Mutating a nanobody against a TOBE domain-containing protein

Our target is a TOBE domain-containing protein from Alteromonadales: FMGNYNVLSAPQAAQLLGLEIQGKLAIRPESIYVRESGREYAPHISKPTPAIIKNHQLLGNVIRYQVQVKGCEIAVDLLNRSSERLLQPGSKLELLFNLNELQQVS

We start from this nanobody, numbered sequentially rather than by an antibody scheme: EVQLVESGGGLVQPGGSLRLSCVGSGRDFEYYFVGWYRQAPGQEPEFLARIFLNFVPIYADSVKGRFTISRDLAKSTVYLQMDYLKPEDTAVYYCNANNVQRGAEAWGQGTQVTVSS

This is the structural model for those sequences.
């Protein structure tokens, strides 16, 4: 039961995160971040991975982006702030994964 | 930057058991894959098992069912429980830690396991 999760197959987890695991890997859209220039990140945050915006959904105080990254399509949730512009399809960015929020599922 | 200290090797009779320990020190050890390898004289090194976080471990077929890897994140320690030991298990056993996100790898010094009557 994984309604609001990105679910990655074992090959996808290896391709995307370099993690060789059994079963599948799950991570919530709110546990994936867009890299900010000049910011340093904690050790539990993955190295940045290049990605491209595909589309979005406005979910009230959250914007859910569908993002293409290394052959996978991943949902990423960002806060809907009035001072920030929507990321347009084709926008290039870098994703960061919170490794503490990874869940192994089978 | 991560350092590994192995312990628990020794001489044991066939059919016996040993428990190896690998204590990791350094920042971010918990985000490393930690595994065990062994090498007997004149043989190629052999992967045995590895574990990441609280995920299901991966085992080589040669030891599946006899060896169990486990991890105590609070103690920064990874264990290899070896049961039903055979003379063919005689080797130097090495702990390895690998952080693919940071491109960092560390090896322990090795601990001798000898299975002999």
């Amino acid at each position: 039961f994984m309604g609001n999760y990105n679910v990655l197959s074992a090959p996808q987890a290896a391709q995307l995160l370099g993690l060789e695991i059994q079963g599948k890997l799950a991570i919530r859209p709110e546990s994936i971040y867009v890299r900010e220039s000049g910011r340093e990140y904690a050790p539990h945050i993955s190295k940045p991975t290049p990605a491209i915006i595909k589309n979005h959904q406005l979910l009230g105080n959250v914007i859910r982006y569908q993002v293409q990254v290394k052959g996978c399509e991943i949902a990423v949730d960002l806060l809907n702030r009035s001072s920030e512009r929507l990321l347009q399809p084709g926008s290039k960015l870098e994703l960061l994964f919170n490794l503490n929020e990874l869940q192994q599922v089978s | 930057e991560v350092q590994l200290v192995e312990s628990g090797g020794g001489l044991v009779q066939p059919g016996g058991s040993l428990r190896l320990s690998c204590v990791g020190s350094g920042r971010d050890f918990e985000y490393y894959f930690v595994g065990w390898y062994r090498q007997a004289p004149g043989q190629e090194p052999e992967f045995l098992a590895r574990i990441f976080l609280n995920f299901v471990p991966i085992y080589a077929d040669s030891v599946k069912g006899r060896f169990t890897i486990s991890r105590d994140l609070a103690k920064s320690t990874v264990y290899l429980q070896m049961d039903y030991l055979k003379p063919e298990d005689t080797a130097v056993y090495y702990c390895n830690a690998n952080n693919v996100q940071r491109g960092a790898e560390a090896w322990g010094q090795g601990t001798q396991v000898t299975v002999s009557s």

Every structure and change in binding here is a computational prediction, not an experimental observation.

The first candidate carries F33V and I58P. The nanobody's F33, in CDR1, rests against target L19 and E20, and its I58, in CDR2, against target I21. This candidate is predicted to bind much worse, so the starting design remains the running best. No reliable binding pose emerges. Proline may distort the backbone, but we cannot separate the two mutations.

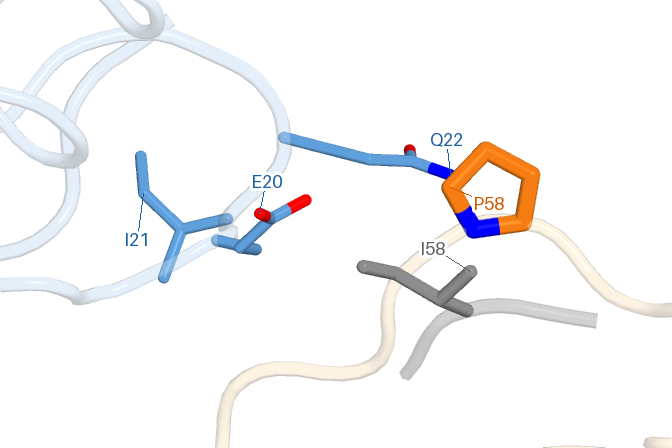
I58P is overlaid on the earlier design's pose near target E20, I21 and Q22, with the old side chain gray, the new one orange and target residues blue. Throughout, dashed lines are the polar contacts of just the one model drawn; the text follows the consensus of the predictions, so the two can differ.

Next come L53F and I58L, both in CDR2. L53 only grazes target L99, while I58 lies against target I21. Predicted binding is about the same, and we keep neither mutation. F53 now leans on target L99, but L58 gives up target I21 and just brushes Q22, so a gain and a loss may cancel.

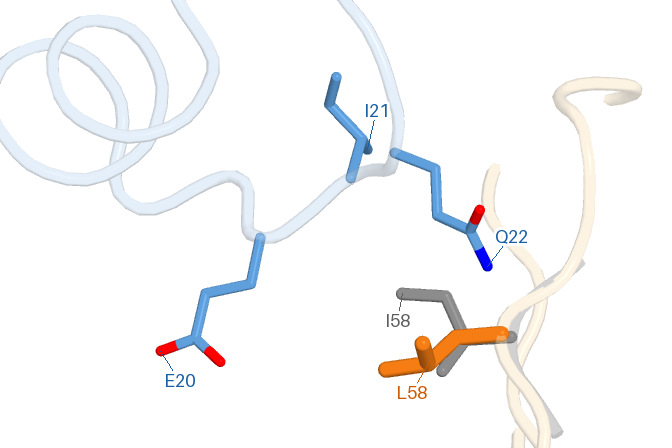
I58L is shown beside target E20, I21 and Q22.

Now take Y31D with R50N. In CDR1, Y31 touches target P43, H44 and N100 and hydrogen-bonds to the last. In CDR2, R50 scarcely reaches target E20. The pair is predicted to bind far worse, with no dependable pose. A short, charged aspartate probably cannot replace the ring's packing, although R50N could also contribute.

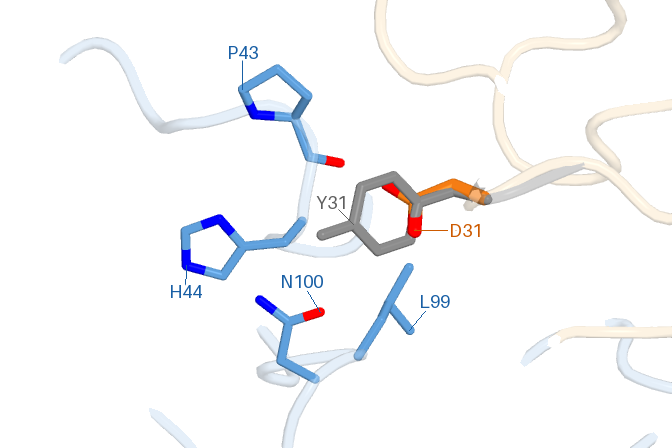
Y31D is overlaid on the earlier pose, among target P43, H44, L99 and N100.

Another candidate combines F33I and V56G. F33 contacts target L19 and E20, and V56, in CDR2, sits against target Q104 and bonds to it through its own backbone. Binding is predicted to be much worse, and the complex is uncertain. Glycine's flexibility might loosen that stretch of backbone.

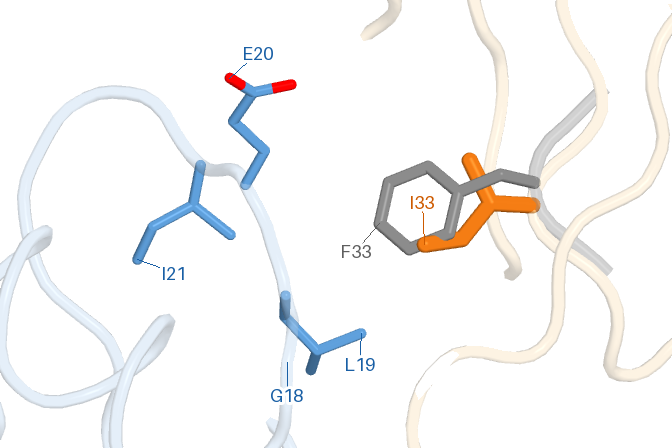
F33I appears with target G18, L19, E20 and I21.

We turn to P57T and Q101M. P57, in CDR2, lightly touches target Q22. Q101, in CDR3, hydrogen-bonds to the backbone of target L17 and K47 and rests on S46. This version is predicted to bind far worse and cannot be placed reliably. Methionine lacks the amide that makes those bonds, which is one plausible cause.

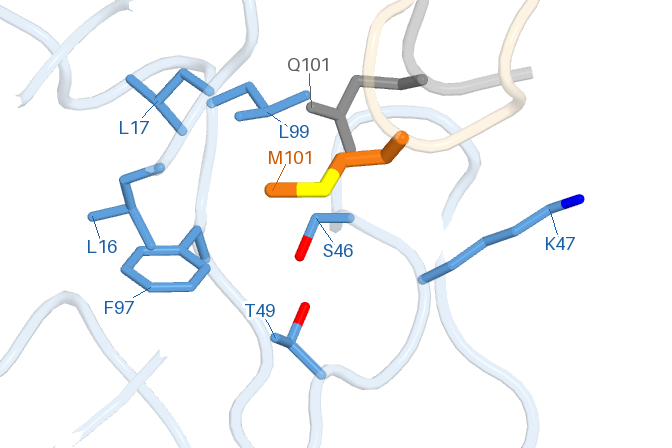
Q101M is drawn among target residues including L17, S46, K47 and L99.

What about F55I with I58F? In CDR2, F55 meets target I21, L25 and Q104, and I58 shares the I21 contact. The prediction is much worse binding, with no clear pose. Both replacements are hydrophobic, so the trouble may be their shape.

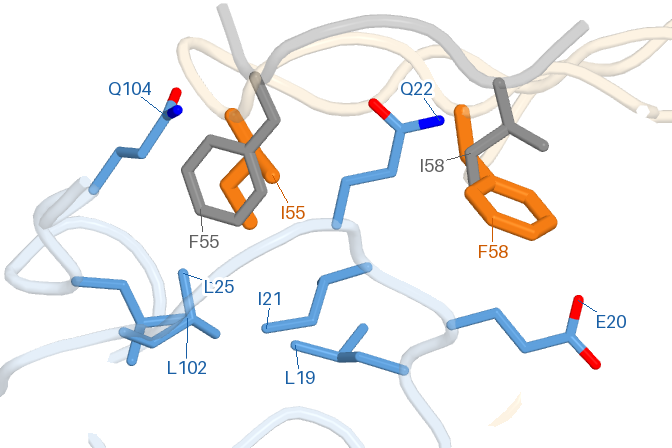
F55I and I58F are shown with target residues including I21, L25 and Q104.

The same two residues around target I21 next receive F55P and I58V. This candidate is also predicted to bind far worse, and its placement is unresolved. Proline restricts the loop and valine shortens the side chain, either of which might spoil the fit.

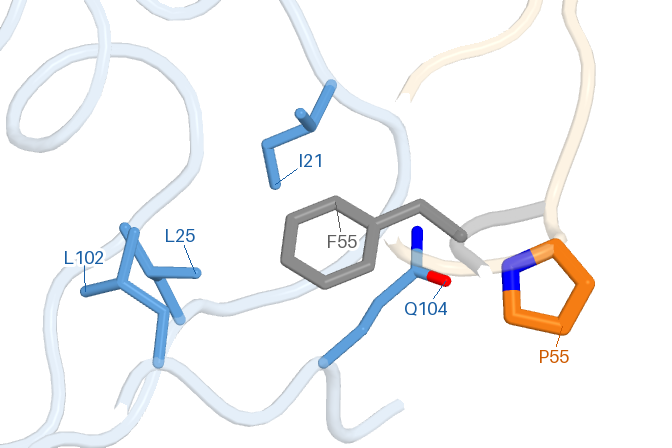
F55P is overlaid on the earlier pose, near target I21, L25, L102 and Q104.

Then we have V56K and I58T, changing the residues that touch target Q104 and I21, respectively. Predicted binding is much worse. With no trustworthy pose to inspect, we can only suspect that the new charge or added polarity fits poorly here.

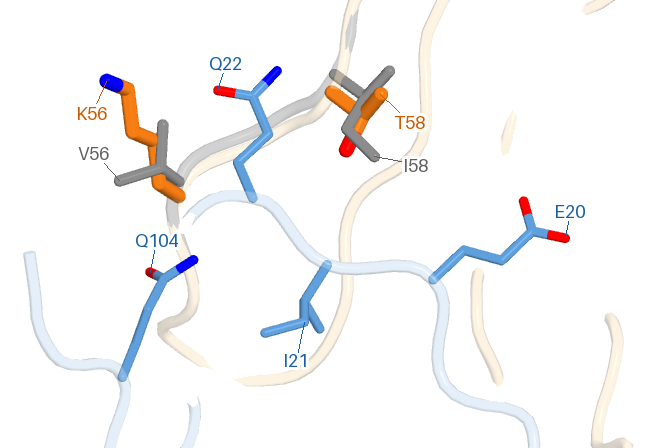
V56K and I58T appear beside target E20, I21, Q22 and Q104.

Consider V56A with A104E. V56 has its contact and backbone bond with target Q104, while the nanobody's A104, in CDR3, has no lasting target contact. The candidate is predicted to bind far worse, again without a settled pose. Reduced packing or the added negative charge could be responsible.

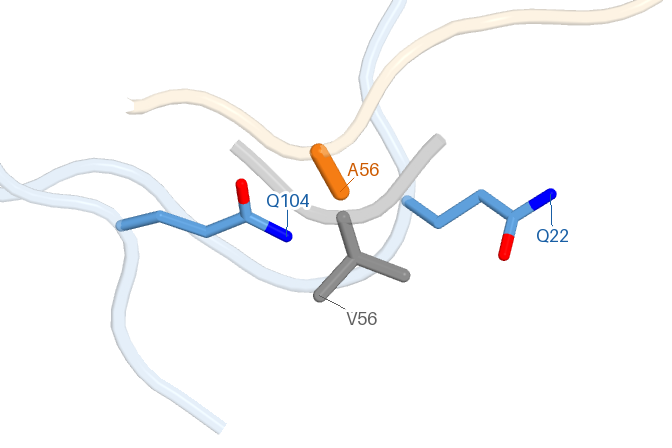
V56A is shown with target Q22 and Q104.

Still working from the starting design, we try F33A and F55L. The first ring touches target L19 and E20, the second target I21, L25 and Q104. This candidate is predicted to bind better and becomes the running best. A33 makes no steady contact, L55 keeps only target L25, and the nanobody's L53 settles against target L99. Those contacts hardly explain the gain, though less bulk may let the loops seat differently. Neither ring appears essential, so ring loss alone is unlikely to explain the earlier results.

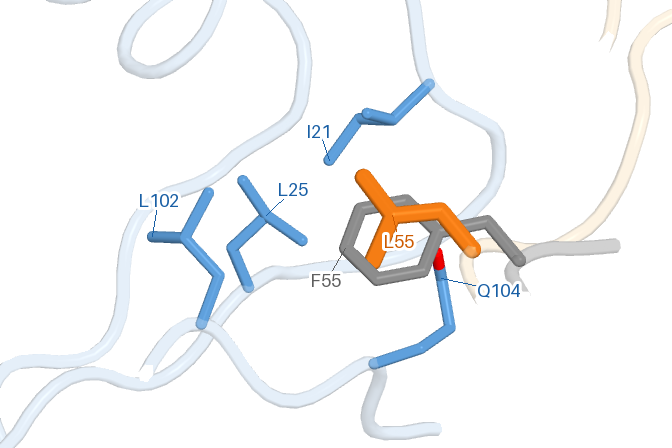
F55L is drawn with target I21, L25, L102 and Q104.

To that design we add V56N and I58T. V56 still touches target Q104 and bonds to it through its backbone, and I58 now meets target I21 and Q22. The result is predicted to bind much worse, so we set it aside. N56 touches target Q104 without the bond, T58 keeps only target Q22, and the nanobody's Y31 loses its hydrogen bond to target N100. The disturbance seems to spread beyond CDR2.

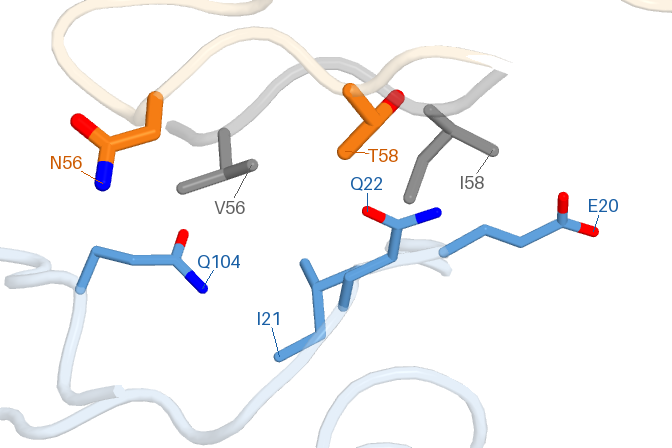
V56N and I58T are shown near target E20, I21, Q22 and Q104.

Our next pair is L53R and N98D. L53 lies against target L99, and N98, in CDR3, makes no steady target contact. Binding is predicted to be better, and both mutations join the running best. R53 hydrogen-bonds to target N100, while the nanobody's Y31 picks up target L99. Arginine's long, polar side chain plausibly adds a bond while the tyrosine covers the leucine. D98 makes no steady contact either, but could help indirectly.

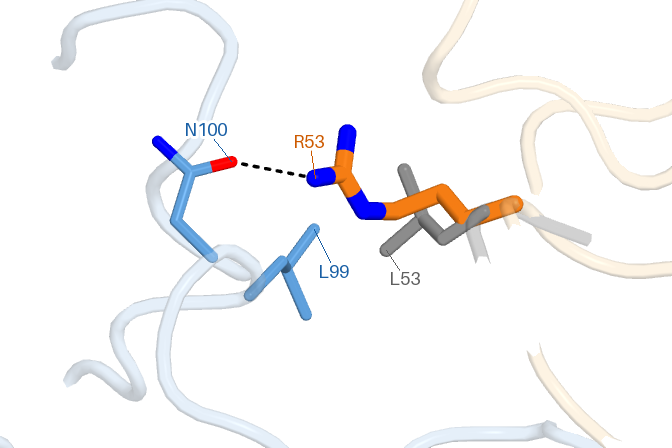
L53R appears beside target L99 and N100.

Now come Y31M and Q101Y. Y31 contacts target P43, H44, L99 and N100, bonding to N100, and Q101 bonds to the backbone of target L17 and K47 beside S46. This candidate is predicted to bind far worse and is dropped. M31 retains only target H44 and L99. Y101 still bonds to target L17 and K47 and packs more widely, but the nanobody's R102 loses a bond to the backbone of target A42. The extra packing probably cannot make up for these losses.

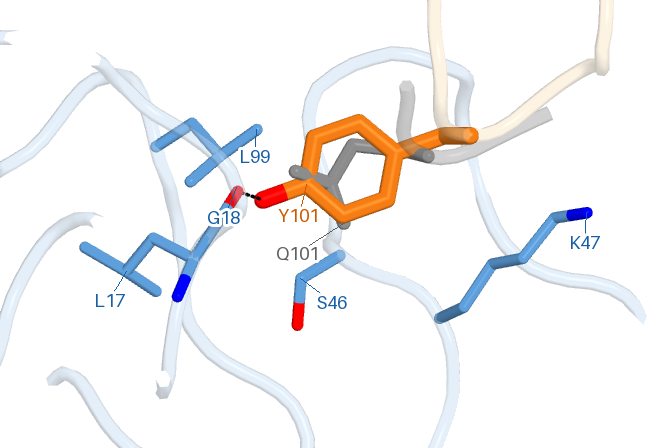
Q101Y is shown among target L17, G18, S46, K47 and L99.

We return to V56N and I58T, now with R53 and D98 in the nanobody. Here V56 touches target Q22 and Q104, with its backbone bond to Q104, and I58 touches target E20, I21 and Q22. This time the pair is predicted to bind better, giving a new running best. N56 keeps valine's contacts, adds a backbone-to-backbone bond with target Q22 and bonds to the backbone of target S106. T58 holds target I21 and Q22, and the nanobody's L55 gains target I21. Identical mutations thus give opposite outcomes, perhaps because the intervening changes position the loop where asparagine's amide can find a partner.

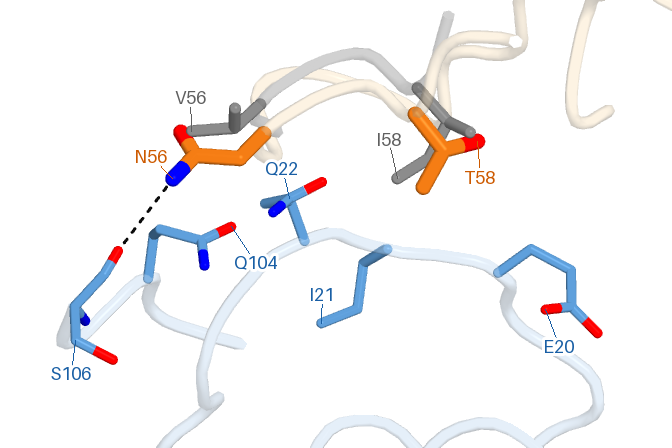
V56N and I58T are drawn with target E20, I21, Q22, Q104 and S106.

In CDR3 we try V100I and Q101F. V100 skims target L17, G18 and K47, while Q101 bonds to the backbone of target L17 and K47. The candidate is predicted to bind worse, and the running best stands. I100 meets target G18, F101 lies against target L19, S46 and L99, and the nanobody's T58 gains target E20. But phenylalanine cannot make glutamine's hydrogen bonds, which likely matter more than the added packing.

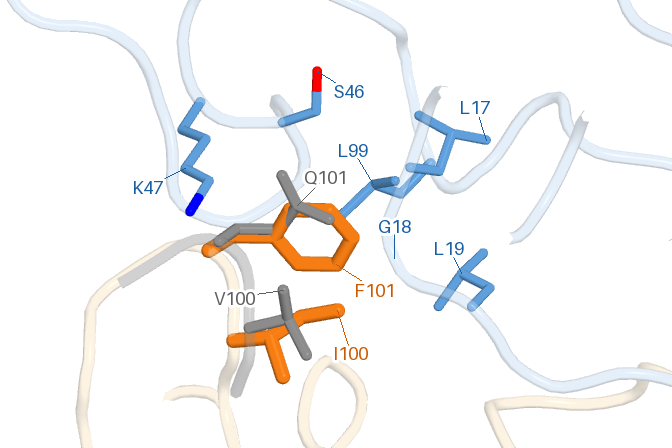
V100I and Q101F appear with target L17, G18, L19, S46, K47 and L99.

In CDR2 we try F52Y and L55F. F52 rests on target L19, and L55 on target I21 and L25. Predicted binding is much worse, so neither is kept. Y52 still meets target L19, F55 additionally reaches target L102 and Q104, and the nanobody's R53 gains a bond to the backbone of target L99. However, its N56 loses both contact and bond with target Q22, along with the bond to S106. The larger ring at 55 may displace its neighbor, though the new hydroxyl at 52 could share the blame.

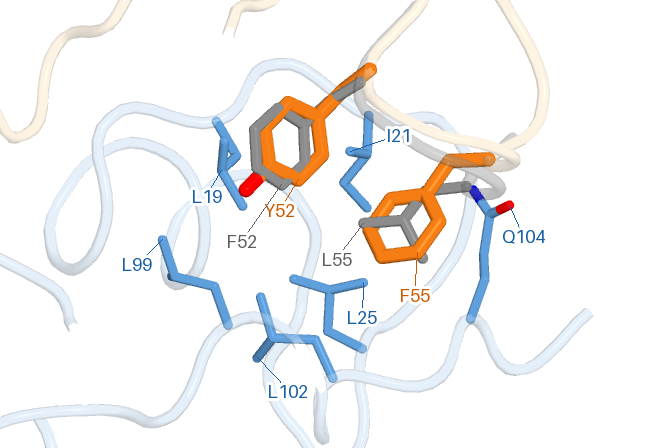
F52Y and L55F are shown with target L19, I21, L25, L99, L102 and Q104.

The best design overall carries F33A, L53R, F55L, V56N, I58T and N98D. Its interface is modelled with confidence, and it is predicted to bind far better than the start: EVQLVESGGGLVQPGGSLRLSCVGSGRDFEYYAVGWYRQAPGQEPEFLARIFRNLNPTYADSVKGRFTISRDLAKSTVYLQMDYLKPEDTAVYYCNADNVQRGAEAWGQGTQVTVSS

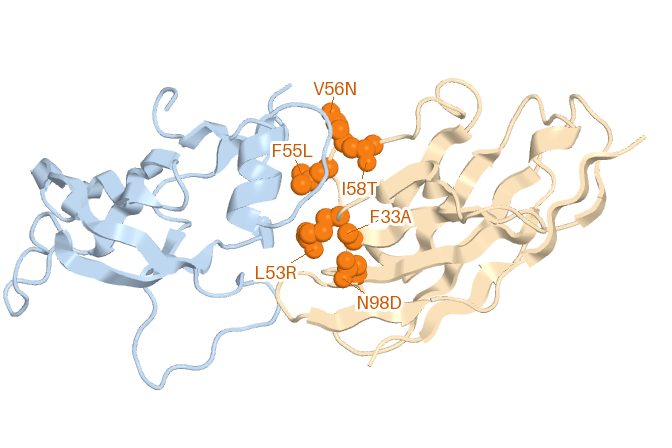
The whole final complex shows the target in pale blue, the nanobody in pale orange and the side chains that differ from the start as orange spheres.

So what does this target want? The mutations all come in pairs, so single-residue preferences are inferences. The predictions favor tyrosine at nanobody position 31, covering target P43, H44 and L99 and bonding to N100. They favor glutamine at 101, bonding to the backbone of target L17 and K47. The nanobody's retained D28, F52 and R102 support these by engaging target P43, target L19 and the backbone of target A42 and I45, respectively.

In CDR2, the predictions favor leucine at 55 against target I21 and L25, together with a small alanine at 33 in CDR1. They favor arginine at 53 reaching target N100, accompanied by aspartate at 98. With those in place, asparagine at 56 and threonine at 58 suit the surface formed by target I21, Q22, Q104 and S106. They argue against proline at 55 or 58, against restoring the ring at 55, and against trading the hydrogen bonds at 31 and 101 for hydrophobic contact.